# Shaping a nanobody against a cadherin domain of human Fat 4

The nanobody covered a surface of a human Protocadherin Fat 4 cadherin domain where exposed strand edges flanked a patch of leucine and methionine side chains, with acidic residues nearby. All structures and binding effects described here were predicted by computation, not measured.

Target sequence: PTDMLDLTVEENIGDGSKIMQLTAMDADEGANALVTYTIISGADDSFRIDPESGDLIATRRLDRERRSKYSLLVRADDGLQSSDMRINITVSDVNDHTPKF

Starting nanobody: DVQLVESGGGLVQPGGSLRLSCAASGRTISDDAMGWFRQAPGKEREFVVAIFRRGTTVDAVSLEGRFTISRDNAKNTVYLQINSLRPEDTAVYYCASDDSDSGSVSTDYDDYDYWGQGTLVTVSS

Structure prediction before any mutation:
Amino acid sequence: PTDMLDLTVEENIGDGSKIMQLTAMDADEGANALVTYTIISGADDSFRIDPESGDLIATRRLDRERRSKYSLLVRADDGLQSSDMRINITVSDVNDHTPKF
Amino acid sequence: DVQLVESGGGLVQPGGSLRLSCAASGRTISDDAMGWFRQAPGKEREFVVAIFRRGTTVDAVSLEGRFTISRDNAKNTVYLQINSLRPEDTAVYYCASDDSDSGSVSTDYDDYDYWGQGTLVTVSS
Repeated sequence: PTDMLDLTVEENIGDGSKIMQLTAMDADEGANALVTYTIISGADDSFRIDPESGDLIATRRLDRERRSKYSLLVRADDGLQSSDMRINITVSDVNDHTPKF
Repeated sequence: DVQLVESGGGLVQPGGSLRLSCAASGRTISDDAMGWFRQAPGKEREFVVAIFRRGTTVDAVSLEGRFTISRDNAKNTVYLQINSLRPEDTAVYYCASDDSDSGSVSTDYDDYDYWGQGTLVTVSS
């Protein structure tokens, strides 16, 4: 089973904005092992992930009318094993404090 | 019956640290995704950090990496380490879990089935 993150980002988040940070656990006890992060699919030229830090970053201004949902497949690879995570992104109205029903 | 109980809150000075605990009963959390949320006075409950069953963690960027989640499966307990505390971190902190076998985490608090009662963290000014 693939780990799944559901997250909401407000529209109009700007190019270069950090959305969230992933930190993968190295199951083989490599405490200082380098983990490399890659978006395998689903970015639609709208997201990138920093291969070293795991920061998920918007690469364009998000616009709910252009596209309101993304499903990214992200891979963390420590050189010995890899694991995948699905990140489902919903683009919402511009208000990060609005209650949802 | 699943029960989550937070503890470790209290009064702390700016720049200080606290470790919160979330002890689970009625369910083994080793296979669950677990999350921490917080609610400041007058604000809606907001996502802080989560840990997936396989140990991957995700955190809200606005918190600048000051919040770290960990899990001790032998104690059936999840922890939140809060460093470099600021007055704006004053809030009630809740842990939450979803009983789905999918291992899903959401930043939407409406997606969680089980909640603790919360533990208050007050950062003095």

Numbering runs sequentially along each chain, without an antibody scheme. Target residues are always labelled as such; all others belong to the binder.

In the starting model, CDR2 residues Thr57 and Asp59 formed backbone hydrogen bonds with target Thr23 and Gln21, while CDR3 residues Val105 and Thr107 paired with the strand carrying target Met4 and Asp6. Phe52, Val58 and Val105 gathered around target Leu5. Each step modified the reference, meaning the best design up to that point.

## Step 1: Positions 103 and 110

The pair p.Gly103Asn + p.Asp110Arg was expected to strengthen the complex, and it became the reference. Gly103 had only grazed target Asp3 and Met4, whereas Asn103 formed a backbone hydrogen bond with target Met4, plausibly extending the strand pairing. Position 110 had no lasting target contact before or after, although its charge reversal may also have mattered.

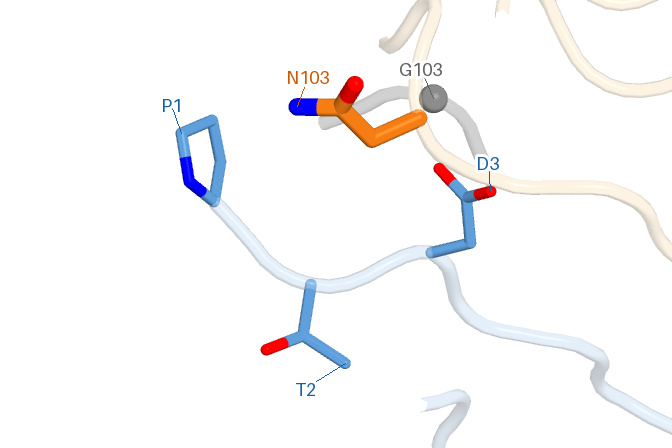
The p.Gly103Asn change beside target Pro1, Thr2 and Asp3, with the old residue gray, the new one orange and target residues blue. Here and below, any dashes link polar atoms that lie close in one sampled model; the text counts only contacts that most of the models share.

## Step 2: Positions 52, 55 and 57

Judged against the reference, p.Phe52Thr + p.Gly55Val + p.Thr57Arg conferred greatly diminished predicted binding. Phe52 had rested against target Asp3, Met4, Leu5 and Met85; the smaller Thr52 held none of them. The nanobody adopted a different pose, with Val55 against target Val9 and Ile19, and the backbone at 57 bonded to target Thr8 instead of Thr23. Lost hydrophobic bulk may have dislodged CDR2, but any of the changes could have contributed.

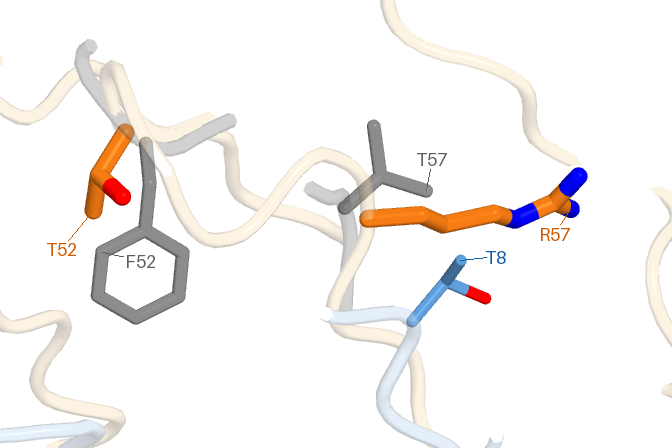
The p.Phe52Thr + p.Thr57Arg changes with target Thr8, the old binder laid onto the new pose.

## Step 3: Positions 52 and 107

The combination p.Phe52Leu + p.Thr107Val appeared inconsequential for predicted binding and was not kept. Leu52 retained target Asp3 and Met85 but no longer reached target Met4 or Leu5. Val107, similar in shape to threonine, preserved the backbone bond to target Asp6 and the contact with target Leu7. Nearby, Arg54 engaged target Asp3 while Thr56 left target Met85, so gains and losses may have balanced.

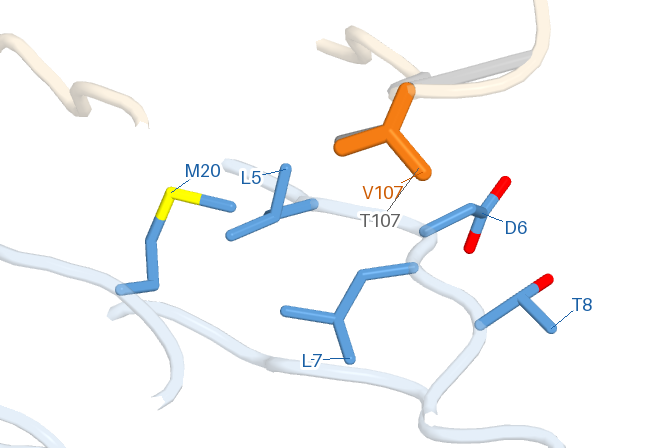
The p.Thr107Val change among target Leu5, Asp6, Leu7, Thr8 and Met20.

## Step 4: Positions 57 and 103

The takeaway for p.Thr57Ser + p.Asn103Arg was that computed binding deteriorated. Both positions kept their backbone bonds, to target Thr23 and Met4 respectively, and Arg103 added contact with target Pro1. The contacts therefore did not explain the decline. One possibility is that serine, lacking threonine's branch, supported the extended backbone less well.

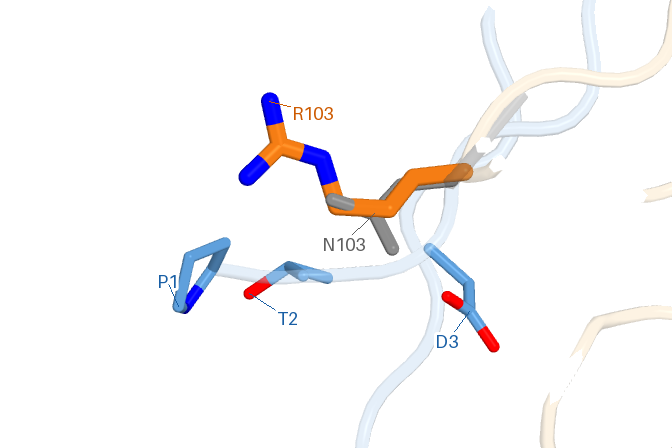
The p.Asn103Arg change beside target Pro1, Thr2 and Asp3.

## Step 5: Positions 54, 58 and 104

For p.Arg54His + p.Val58Ile + p.Ser104Thr, the predicted consequence was weaker binding. His54 hydrogen-bonded to target Asp3, which arginine had only brushed. Ile58 added target Met85 to valine's contacts with target Leu5, Met20 and Leu22, and Thr104 settled against target Met4. However, framework Phe47 lost target Met20. That loss, or the removal of a positive charge near an acidic surface, may have outweighed the additions.

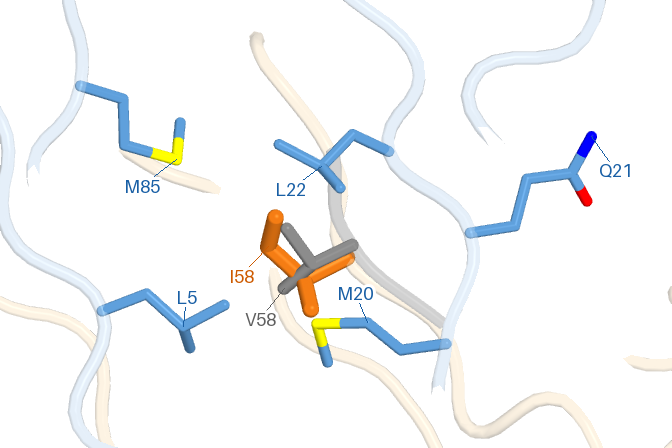
The p.Val58Ile change among target Leu5, Met20, Gln21, Leu22 and Met85.

## Step 6: Positions 59 and 107

In predicted binding, the p.Asp59Val + p.Thr107Arg variant was severely impaired. Asp59 had paired with the backbone of target Gln21, and Thr107 with that of target Asp6 while touching target Leu7. The variant could not be placed reliably, so its contacts were unknown. A long, charged arginine might fit poorly beside that leucine, but losing Asp59 could have mattered as much.

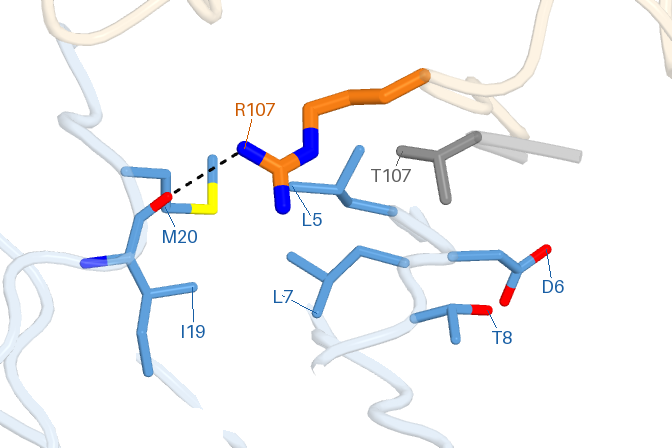
The p.Thr107Arg change with target Leu5 through Thr8, Ile19 and Met20.

## Step 7: Positions 54 and 107

The pair p.Arg54His + p.Thr107Ser was expected to weaken the complex. His54 again bonded to target Asp3. Ser107 kept threonine's contacts and added hydrogen bonds to the backbone of target Asp6 and Thr8, while Asp111 came close to target Asp6, a potentially repulsive pairing. New hydrogen bonds must repay the cost of displacing water, which may be why these brought no net benefit.

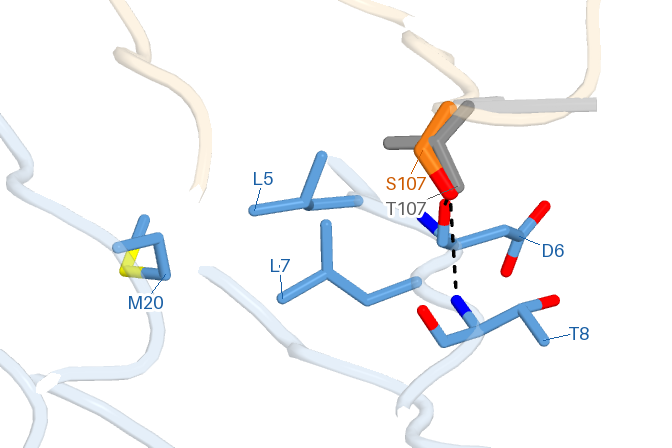
The p.Thr107Ser change beside target Leu5 through Thr8 and Met20.

## Step 8: Positions 103 and 105

Relative to the reference, p.Asn103Trp + p.Val105Glu conferred much poorer modelled binding. Both original residues had bonded to the backbone of target Met4, and Val105 had also paired with target Asp6 and covered target Leu5. No trustworthy arrangement emerged for the variant. Burying a carboxylate against leucine would probably be costly, although the bulky tryptophan could also have interfered.

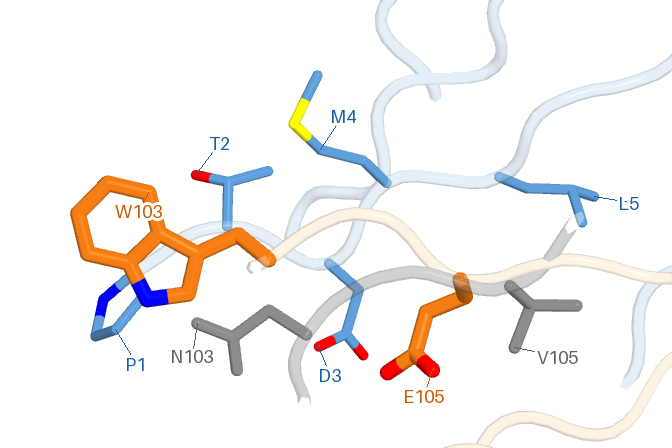
The p.Asn103Trp + p.Val105Glu changes with target Pro1 through Leu5.

## Step 9: Positions 52, 57 and 104

The set p.Phe52Leu + p.Thr57Leu + p.Ser104Ala appeared detrimental to predicted binding. Leu52 again gave up target Met4 and Leu5. Leu57 kept the backbone bond to target Thr23 and also leaned against it, while Ala104 made fuller contact with target Met4. Since Leu52 had been tolerated in step 3, suspicion fell on its companions, perhaps on the loss of strand-favoring Thr57, but the contacts gave no clear answer.

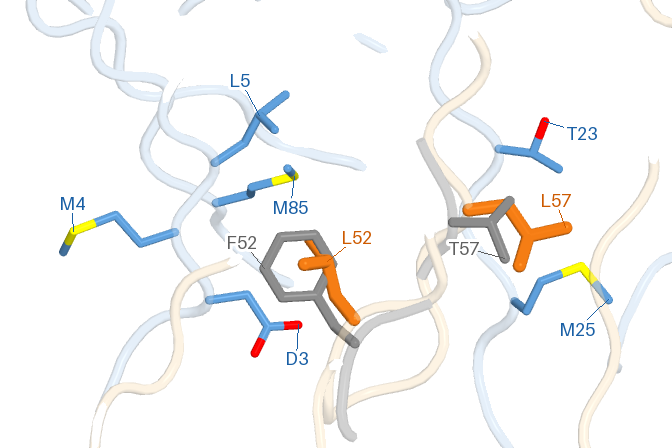
The p.Phe52Leu + p.Thr57Leu changes with target Asp3, Met4, Leu5, Thr23, Met25 and Met85.

## Step 10: Positions 52 and 107

The takeaway for p.Phe52Ser + p.Thr107Asn was a steep fall in predicted binding. Ser52 hydrogen-bonded to target Asp3 but abandoned the ring's contacts with target Met4, Leu5 and Met85, and Thr56 lost target Ala24. Asn107 preserved threonine's contacts and bonded to the backbone of target Thr8. As in step 2, a small polar residue at 52 probably left hydrophobic surface poorly covered, though its effect was not isolated.

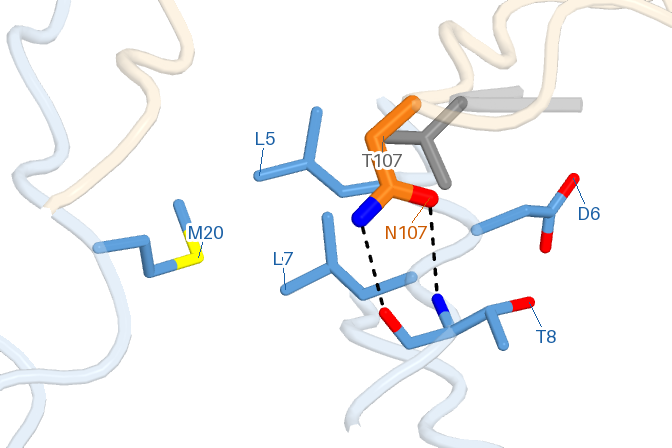
The p.Thr107Asn change beside target Leu5 through Thr8 and Met20.

## Step 11: Positions 59 and 105

For p.Asp59Met + p.Val105Asn, the computed consequence was far weaker binding. Backbone pairing survived at both positions, and Asn105 added a hydrogen bond to the backbone of target Met4. Yet both position 105 and Val58 lost contact with target Leu5. This suggested that strand pairing needed hydrophobic packing alongside it, although the replacement of Asp59 remained another possible cause.

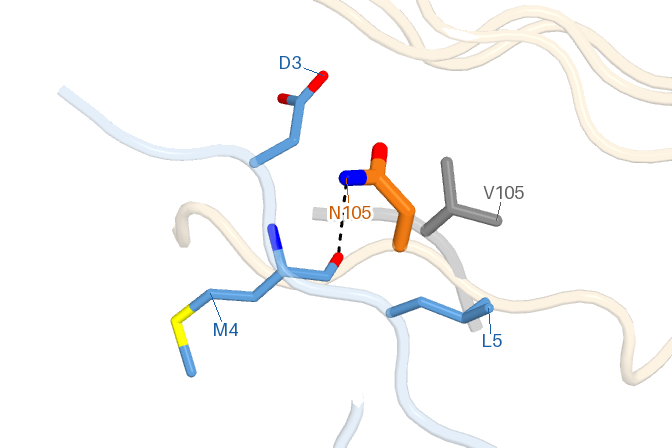
The p.Val105Asn change beside target Asp3, Met4 and Leu5.

## Step 12: Positions 52 and 104

In predicted binding, the p.Phe52Leu + p.Ser104Arg variant was improved, and it became the reference. Where serine had only skimmed target Met4, Arg104 lay against it and formed a salt bridge with target Asp6. Arginine suits such a site because its hydrocarbon stem ends in a positive charge.

Leu52 kept target Asp3 and Met85, Arg54 gained a backbone hydrogen bond to target Asp3, and Asp111 approached the like-charged target Asp6. Earlier Leu52 variants had not improved, making Arg104 the likelier contributor, though it was never tried alone.

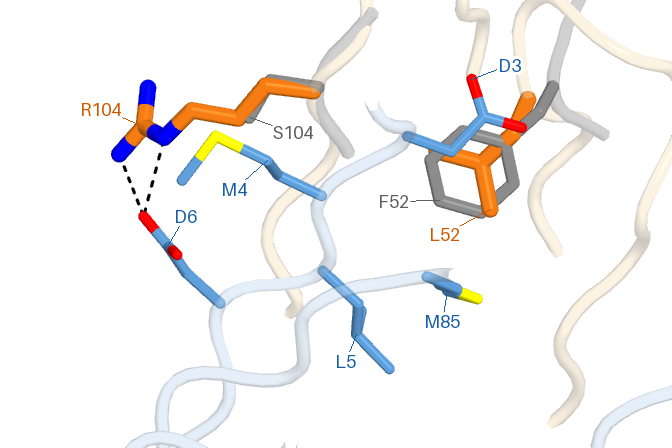
The p.Phe52Leu + p.Ser104Arg changes with target Asp3 through Asp6 and Met85.

## Step 13: Positions 55 and 59

The pair p.Gly55Val + p.Asp59Asn was expected to weaken the complex severely. Gly55 had sat at the fringe of target Thr23 and Met25, and Asp59 had paired with target Gln21. The variant's placement was too uncertain to assign contacts. Glycine permits turns that valine resists, so CDR2 may have been distorted, but every replacement of Asp59 had also accompanied a large decline.

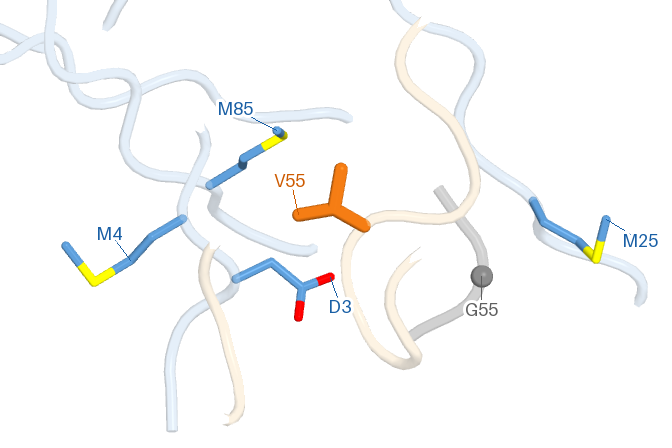
The p.Gly55Val change with target Asp3, Met4, Met25 and Met85, the variant laid onto the earlier design's pose.

## Step 14: Positions 53 and 103

Judged against the reference, p.Arg53Ile + p.Asn103Asp conferred diminished predicted binding. Ile53 lost arginine's faint contact with target Pro1 and Asp3. Asp103 retained the backbone bond to target Met4 but lost asparagine's hydrogen bond to the backbone of target Thr2 and placed negative charge beside target Asp3. Although Arg54 gained a salt bridge to that aspartate, both changes made the binder more negative, plausibly a poor match here.

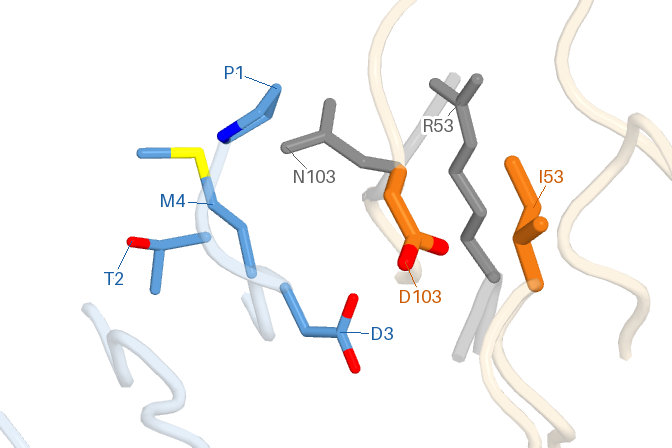
The p.Arg53Ile + p.Asn103Asp changes beside target Pro1 through Met4.

## Step 15: Positions 98, 107 and 108

The set p.Asp98Ile + p.Thr107Val + p.Asp108Thr appeared beneficial to computed binding and became the reference. Val107 matched threonine's contacts with target Asp6 and Leu7. Neither replaced aspartate had held the target; Ile98 did not either, and Thr108 only grazed target Thr8. Elsewhere, Arg53 gained a backbone hydrogen bond to target Asp3. Direct contacts explained little, but removing negative charge may have eased repulsion from the acidic target or altered the conformation of CDR3.

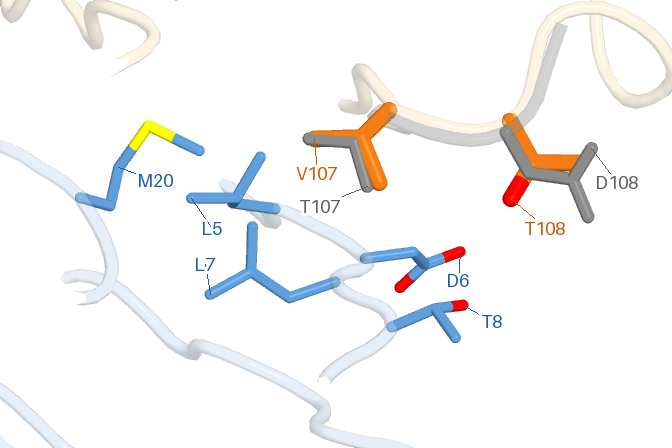
The p.Thr107Val + p.Asp108Thr changes beside target Leu5 through Thr8 and Met20.

## Step 16: Positions 52, 103 and 107

The takeaway for p.Leu52Tyr + p.Asn103Asp + p.Val107Thr was that predicted binding held about steady, so the reference stayed. Tyr52 added packing and a hydrogen bond at target Met4, and Thr107 bonded to the backbone of target Thr8. Asp103 again lost target Thr2 and sat near target Asp3, where Arg53 and Arg54 lost their backbone bonds and Arg54 gained a salt bridge. These effects may have cancelled.

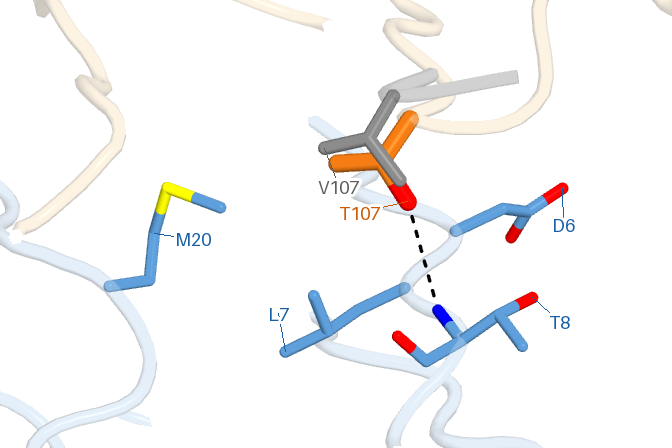
The p.Val107Thr change beside target Asp6, Leu7, Thr8 and Met20.

## The resulting design and what the target favors

The best design came from step 15 and was predicted to bind far better than the start. It carried p.Phe52Leu + p.Asp98Ile + p.Gly103Asn + p.Ser104Arg + p.Thr107Val + p.Asp108Thr + p.Asp110Arg.

Final nanobody: DVQLVESGGGLVQPGGSLRLSCAASGRTISDDAMGWFRQAPGKEREFVVAILRRGTTVDAVSLEGRFTISRDNAKNTVYLQINSLRPEDTAVYYCASIDSDSNRVSVTYRDYDYWGQGTLVTVSS

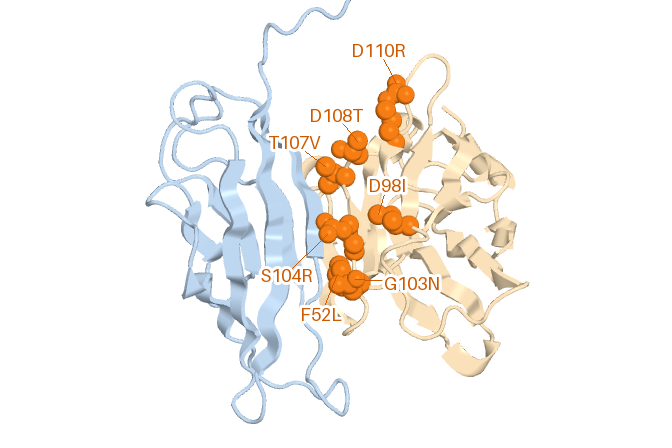
The final complex, with the target pale blue, the binder pale orange and side chains that differ from the start as orange spheres.

The predictions favored a binder that paired with both target strands, through positions 57 and 59 in CDR2 and 103, 105 and 107 in CDR3, while covering the hydrophobic patch between them. That meant a substantial hydrophobic or aromatic residue at 52, valine at 58 and 105 over target Leu5, and compact, branched valine or threonine at 107. Around the rim, they favored neutral Asn103 near target Asp3, positive Arg104 beside target Asp6, and fewer acidic residues in CDR3.

Because changes always came in groups, each preference remains an inference. With that caution, the predictions favored keeping Arg53, Arg54, Gly55, Thr57 and Asp59, and avoiding small polar residues at 52, polar or charged residues at 105, and extra hydrogen bonds bought at the expense of hydrophobic cover.